# Swapping side chains in a minibinder for adenine phosphoribosyltransferase

The target is adenine phosphoribosyltransferase from Actinomycetes, an enzyme that recycles adenine into AMP.

Target sequence: MSGPVGDAGAEVAATVSTGMRDVQDFPLPGVLFKDISPLLADPQAFGMAVRALADAARAAGGVDLVSGVEARGFVLAAALANELNCGLVLVRKAGKLPPPTVTREYQLEYGTAVLEVPLGVLDGRRVYVVDDVLATGGTLAAATQLLTEAGAEISGTGVLLEIGFLNGRAALSGLSGSSGPRVTALLRV

Starting binder, 63 residues: MTKEELQALYDLLAKKADEGDMEEMSKIFAILTDEAKRTGTPAAIKTYFKARRVRYEFAFNEF

Computed backbone of the complex, before any changes:
Amino acid sequence: MSGPVGDAGAEVAATVSTGMRDVQDFPLPGVLFKDISPLLADPQAFGMAVRALADAARAAGGVDLVSGVEARGFVLAAALANELNCGLVLVRKAGKLPPPTVTREYQLEYGTAVLEVPLGVLDGRRVYVVDDVLATGGTLAAATQLLTEAGAEISGTGVLLEIGFLNGRAALSGLSGSSGPRVTALLRV
Amino acid sequence: MTKEELQALYDLLAKKADEGDMEEMSKIFAILTDEAKRTGTPAAIKTYFKARRVRYEFAFNEF
Repeated sequence: MSGPVGDAGAEVAATVSTGMRDVQDFPLPGVLFKDISPLLADPQAFGMAVRALADAARAAGGVDLVSGVEARGFVLAAALANELNCGLVLVRKAGKLPPPTVTREYQLEYGTAVLEVPLGVLDGRRVYVVDDVLATGGTLAAATQLLTEAGAEISGTGVLLEIGFLNGRAALSGLSGSSGPRVTALLRV
Repeated sequence: MTKEELQALYDLLAKKADEGDMEEMSKIFAILTDEAKRTGTPAAIKTYFKARRVRYEFAFNEF
């Protein structure tokens, strides 16, 4: 098979690939889980991944805020916001942020997501959204729609890993009825 | 199985995922996997891949 591929070049893709641990049948039989802990613990790999996401975010245009979804997305979003010298906004399960908030219930493959963001910090702001893994795209699509409804302009979406057979990229491009923000995946499998 | 029976099992799998019942999800997924292997029909294969998507979404949303 060809070497690692991703949207930020072969070196970045190889670094992300080496930094992830495959855990077969976790948490359920038939799932190959991607554990990012070794990447996060390796300062060179983590730094390279953050810089690659920052390059992608800058290429998408100006970014006023980075957003991440709990819990693993917070880690990447905070590091990226610091690298970009911009602000951070958290997307959480409803009931976790102090009011006032904007909340939305969204349909997922197996049920619904109920997410929230703070009221009054997103109006007219350009937001770059990050997470560790783009699987089916359901959570990121829901977060993107919630942020848009709260007044944000979504400049793009970045992830460490895209699981290609789950077709999550298509879910993001079709969700809002817009031409869609650019999706950057440092590694595709 | 018929298309209707496959759909019913898929719907139950999705319900068990929404309930967080990993044991029942796995039992139903095994049935759908075996049916796709046994028959190879387009309906059974499609249902298997839909069920696989649910399990991945659950895994990465909840863990």

The target's site includes a largely nonpolar loop from F26 to V31, a loop bearing E109 and Y110, and a hydrophobic patch formed by F33, V133, A135, I163, F165 and L166. The binder meets it mainly through the last of its three helices.

Every structure and binding outcome here comes from computation, not experiment. Each variant is made from the best design so far and compared with it.

## F60Y

Gain, loss or no change from F60Y?

Prediction: Gain. In helix 3, either ring rests against the target's F33, V133, A135 and I163. Tyrosine adds a hydrogen bond to the backbone of target K34, and its own backbone bonds to target R72. The hydroxyl probably supplies a polar anchor without sacrificing packing. F60Y is kept.

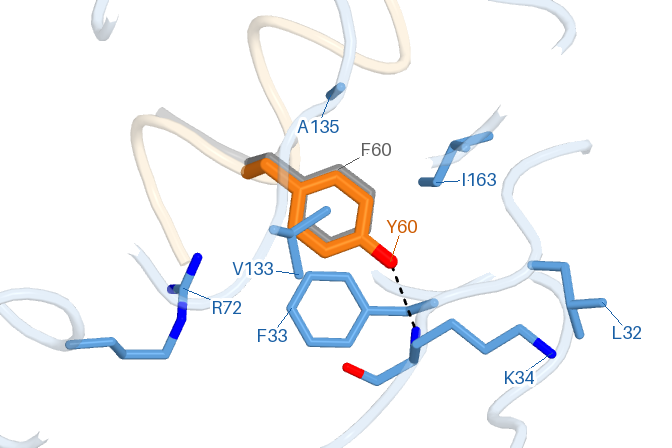
F60Y near target F33, K34 and R72, with the old side chain gray, the new one orange and target residues blue. Only one of the repeated predictions is pictured each time, with dashes for its possible hydrogen bonds; the text follows the consensus of the predictions, so the two can differ.

## R53F

After R53F, does binding go down?

Prediction: No, it stays about level. This helix 3 arginine forms a salt bridge with target E109 and a hydrogen bond to the backbone of target L166. Phenylalanine packs against both instead, while binder Y10 and N61 gain hydrogen bonds, which may offset the loss. R53 stays.

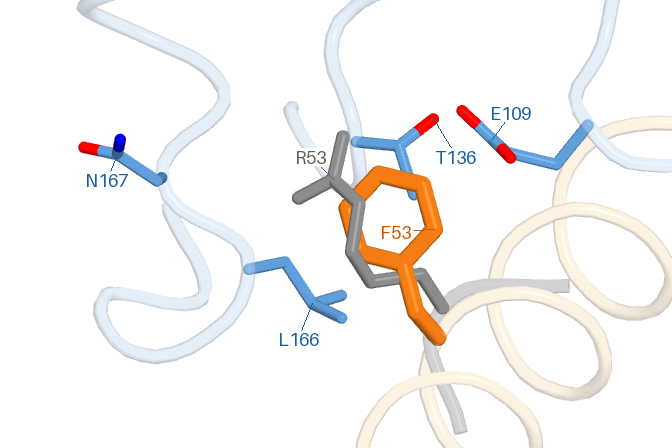
R53F beside target E109, T136 and L166.

## D21N and S26A

Does the variant with D21N and S26A lose or gain affinity?

Prediction: It gains affinity. Binder position 21, in a loop, has no lasting contact with the target either way. Position 26, in helix 2, lies against target P29 before and after. Alanine may suit both the helix and the nonpolar proline ring, but the contacts are unchanged and neither swap is tested alone. Both are kept.

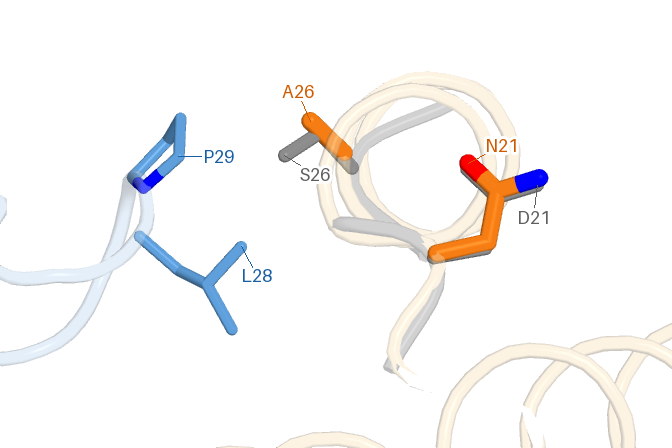
S26A and D21N, with target L28 and P29.

## F58W and Y60I

In which direction do F58W and Y60I push binding?

Prediction: Sharply downward. Beforehand, F58 in helix 3 touches target L28 and Y110, and Y60 sits in the hydrophobic patch. The variant cannot be placed reliably on the target, so its contacts are unknown. Tryptophan may be too bulky, and isoleucine lacks tyrosine's reach and hydroxyl, but either could be responsible. Both are dropped.

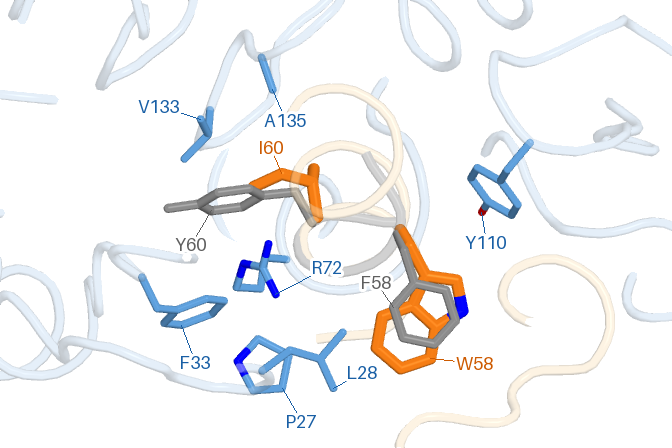
Y60I and F58W among target L28, F33, Y110 and V133.

## F29V and A59L

Is binding better after F29V and A59L, or not?

Prediction: No, it is far worse. In helix 2, binder F29 grazes target P29 and G30, and valine grazes only the proline. In helix 3, leucine at 59 keeps target P27 but trades V31 for F33. Binder Y60 loses target F33 and R72, and binder N61 loses its bond to target T139. Leucine may crowd its neighbour, though the two swaps cannot be separated. Neither is kept.

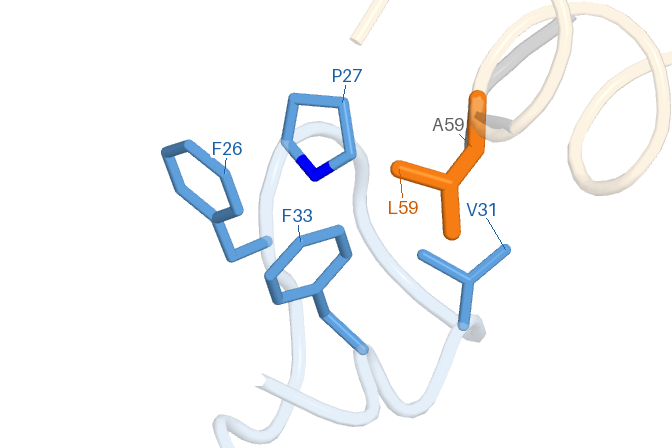
A59L beside target F26, P27, V31 and F33.

## Y60F

Could you say whether Y60F is a favourable change?

Prediction: No, unfavourable. This reversal in helix 3 preserves the ring's packing but removes the hydrogen bonds with target K34 and R72. Binder Y56 also loses target I163, and binder E62 its salt bridge with target K93. The result supports a role for the hydroxyl, and Y60 stays.

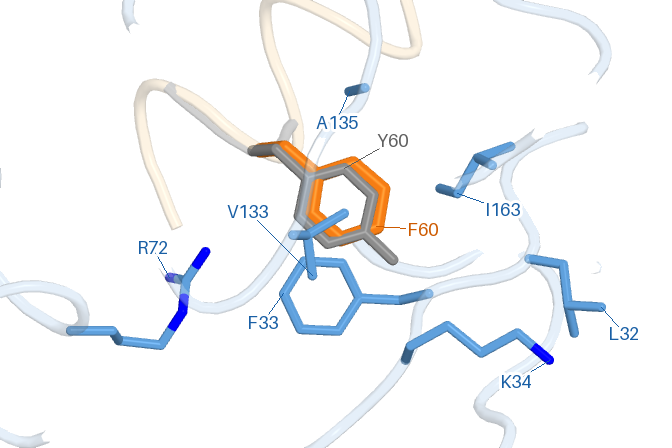
Y60F near target F33, K34, R72 and I163.

## R55I

Does R55I bring a gain, a loss or no change?

Prediction: A gain. Arginine in helix 3 touches target L28 and hydrogen-bonds to the backbone of target P29. Isoleucine gives up that bond but lies against L28, G30 and V31 of the same loop. A more compact side chain may fit this largely nonpolar surface better. R55I is carried forward.

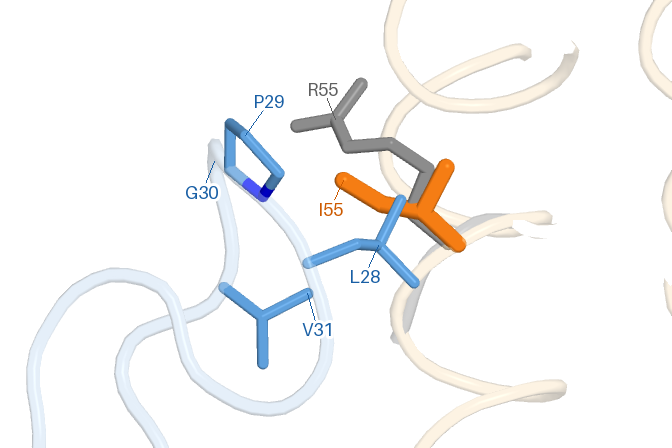
R55I against target L28, P29, G30 and V31.

## V54I and Y56F

After V54I and Y56F, does binding fall?

Prediction: Yes, it falls. Both sit in helix 3, where position 54 touches target E109 and Y110 either way. Phenylalanine at 56 keeps target V31, F165 and L166 but loses I163 and the hydrogen bond to the L32 backbone. Binder D18 and I55 also lose some packing. The missing hydroxyl is a plausible cause, but V54I may contribute. Both are dropped.

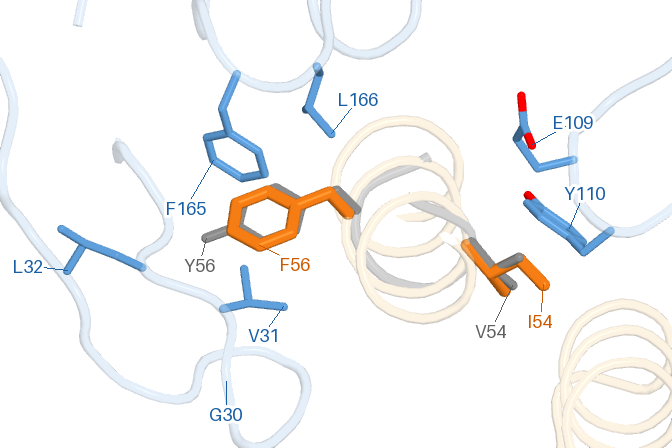
Y56F and V54I, with target L32, E109, Y110 and F165.

## L12E

Does the L12E variant lose or gain affinity?

Prediction: Neither, to any clear degree. This helix 1 position makes no stable contact with the target as leucine or glutamate, so the new charge probably has no partner there. L12 stays.

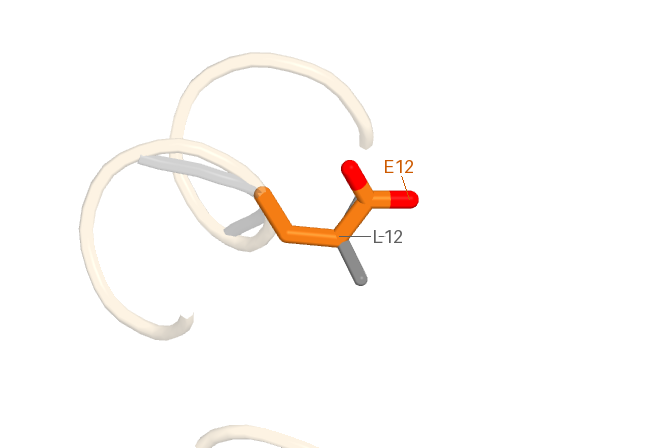
L12E, with no target residue close enough to draw.

## E35D

Which way does E35D push binding?

Prediction: Nowhere; it stays about the same. The swap shortens an acidic side chain in helix 2, and neither form holds a contact with the target. E35 stays.

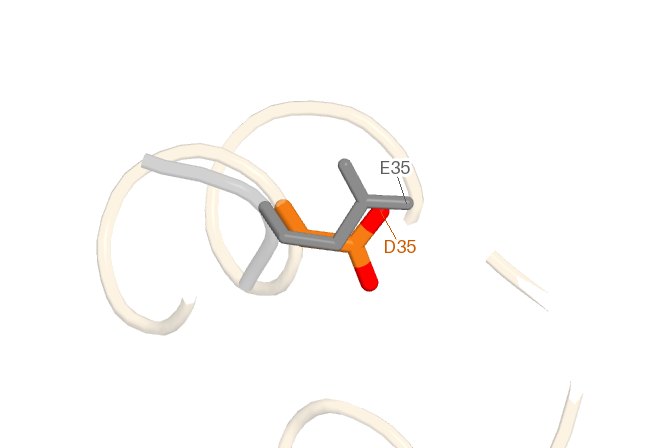
E35D, with no target residue within drawing range.

## R52K

Is binding better after R52K, or not?

Prediction: Not better; essentially unchanged. In helix 3, lysine leans on target F165 as arginine does, probably through its hydrocarbon stem. Binder M22 and F58 lose touch with target L28 at no evident cost. The swap is not kept.

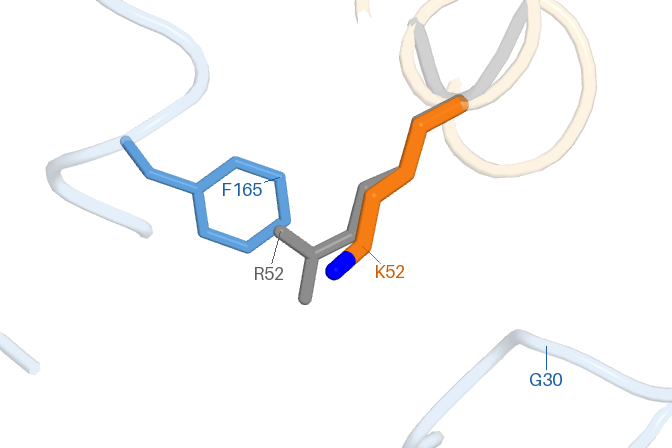
R52K near target G30 and F165.

## R52Q

Is R52Q a favourable change for binding?

Prediction: It is about neutral. Glutamine also rests on target F165, and the same contacts with target L28 lapse. Positive charge therefore seems unnecessary at this position. R52 stays.

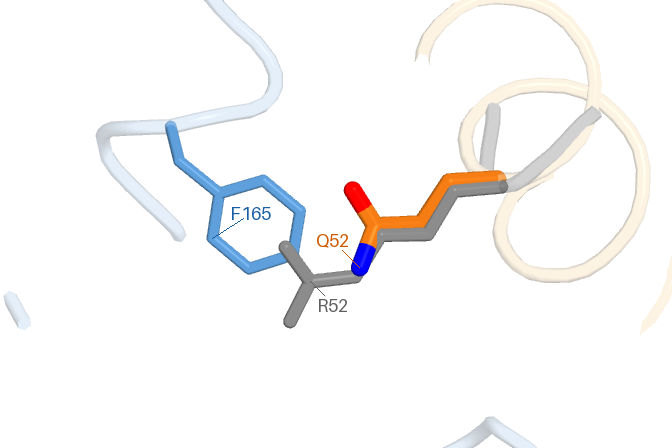
R52Q beside target F165.

## F49K and I55H

Gain, loss or no change from F49K and I55H?

Prediction: Gain. Both are in helix 3, where position 49 has no lasting target contact in either form. Histidine at 55 keeps target L28, gives up G30 and V31, and restores the hydrogen bond to the P29 backbone. Elsewhere, binder F29 settles against target P29, binder R52 bonds to the backbone of target G30, and binder A59 reaches target F33, while binder E57 stops packing against target T136.

Histidine may combine a compact shape with a polar group for the loop's backbone, but its effect cannot be separated from that of F49K. Both are carried forward.

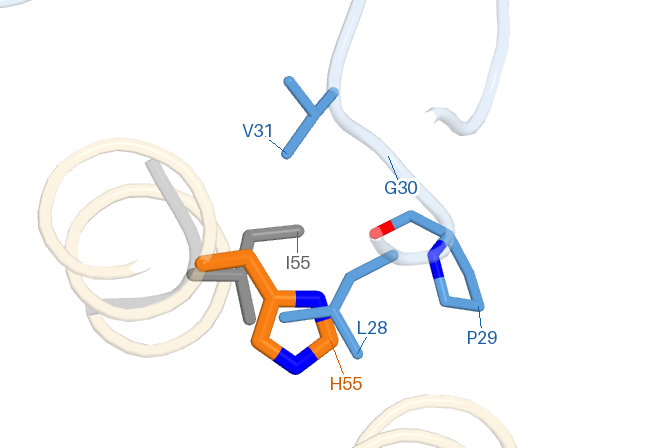
I55H against target L28, P29, G30 and V31.

## Y56E

Does binding go down after Y56E?

Prediction: Yes, it goes down. Glutamate in helix 3 still touches target V31, F165 and L166 but, like phenylalanine earlier, loses I163 and the bond to the L32 backbone. Binder E57 regains its packing with target T136. This hydrophobic spot probably favours a ring tipped with a hydrogen-bond donor over a negative charge. Y56 stays.

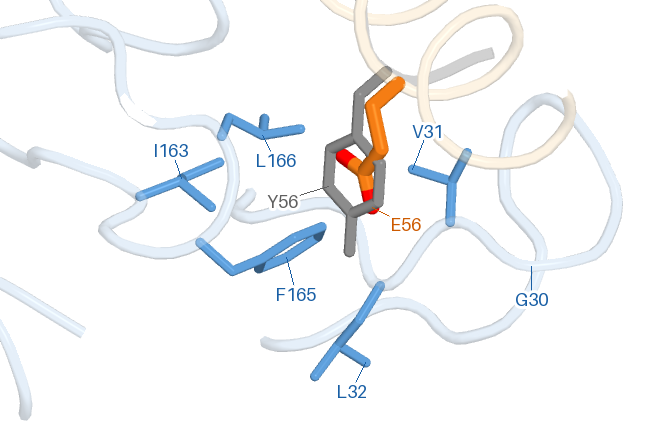
Y56E among target V31, L32, I163, F165 and L166.

## M22L

Does M22L lose or gain affinity relative to the best design so far?

Prediction: No clear gain or loss. Methionine in helix 2 touches target P27 and L28, whereas leucine reaches only L28. The extra contact appears to matter little. M22 stays.

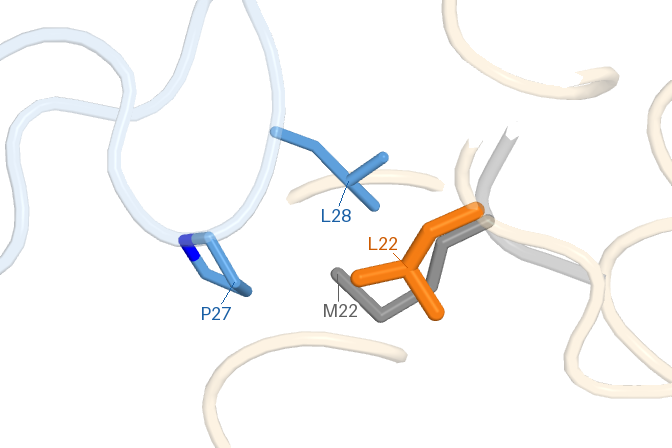
M22L beside target P27 and L28.

## A17R and F58M

In which direction do A17R and F58M push binding?

Prediction: Downward. Arginine in helix 1 keeps alanine's contact with target Y110 and adds a bond to its backbone. Methionine in helix 3 keeps target L28 but loses Y110. Binder A14 also loses that tyrosine as binder R53 gains it, and binder R52 and E57 lose bonds to the target's backbone. A ring spanning the two target loops may matter, but neither swap is isolated. Both are dropped.

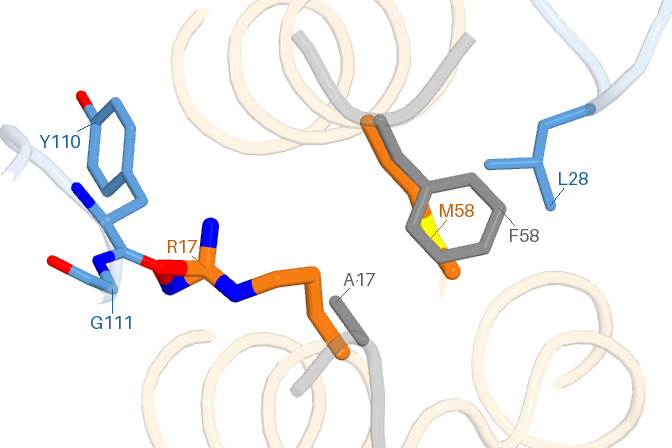
F58M and A17R, with target L28, Y110 and G111.

## R53L

Is binding better after R53L, or not?

Prediction: Not better; about the same. Leucine in helix 3 loses the salt bridge with target E109 and the backbone bond to target L166, and only brushes target T136 and L166. Binder E57 gains packing with T136, while binder Y60 loses its bond to target R72. As with R53F, arginine's polar contacts seem dispensable. R53 stays.

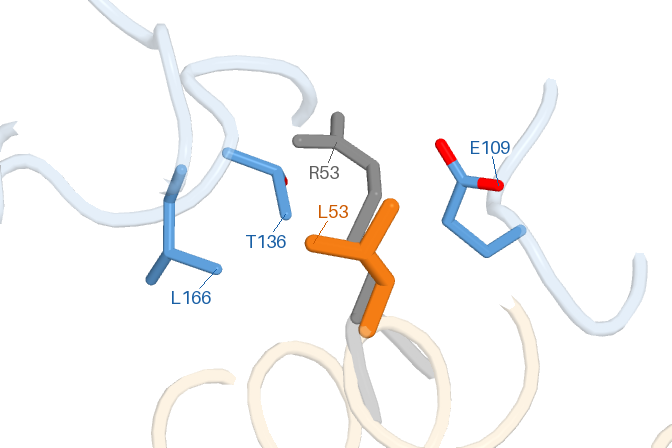
R53L near target E109, T136 and L166.

## Which design comes out best?

The best design carries D21N, S26A, F49K, R55H (by way of isoleucine) and F60Y. It is predicted to bind far better than the starting design, and its interface is modelled with confidence.

Final sequence: MTKEELQALYDLLAKKADEGNMEEMAKIFAILTDEAKRTGTPAAIKTYKKARRVHYEFAYNEF

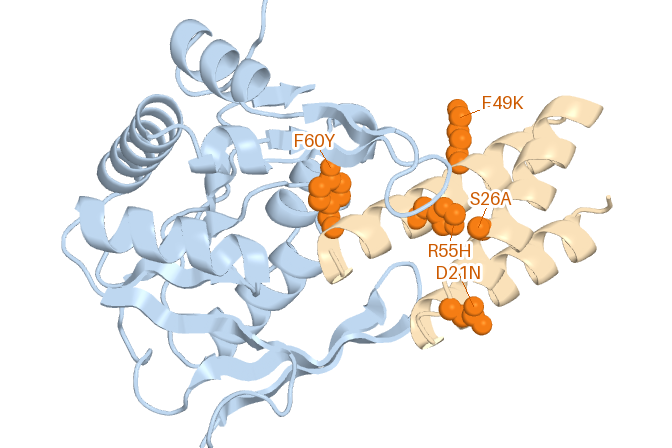
The final complex, with the target pale blue, the binder pale orange and side chains that differ from the start as orange spheres.

## What does this target want from a binder?

The predictions favour an interface carried by helix 3, with tyrosines at binder positions 56 and 60. Each lays a ring on hydrophobic residues and hydrogen-bonds to the target's backbone, at L32 and K34 respectively. Every variant replacing either tyrosine fares worse.

Facing the target loop around L28, isoleucine is favoured over arginine at binder position 55, and histidine does better still when paired with F49K. S26A is favoured together with D21N.

Phenylalanine at binder position 58 and a small alanine at 59 look worth preserving, although both are changed only alongside other swaps. Binder E57, N61, E62 and F63 make polar contacts in the model but are untested, while positions 12, 22, 35, 52 and 53 tolerate the swaps tried without improving.

The predictions argue against removing the hydroxyl at 60 or placing an acid at 56 and, less certainly, against adding bulk at 58 or 59 or giving up the ring at 58.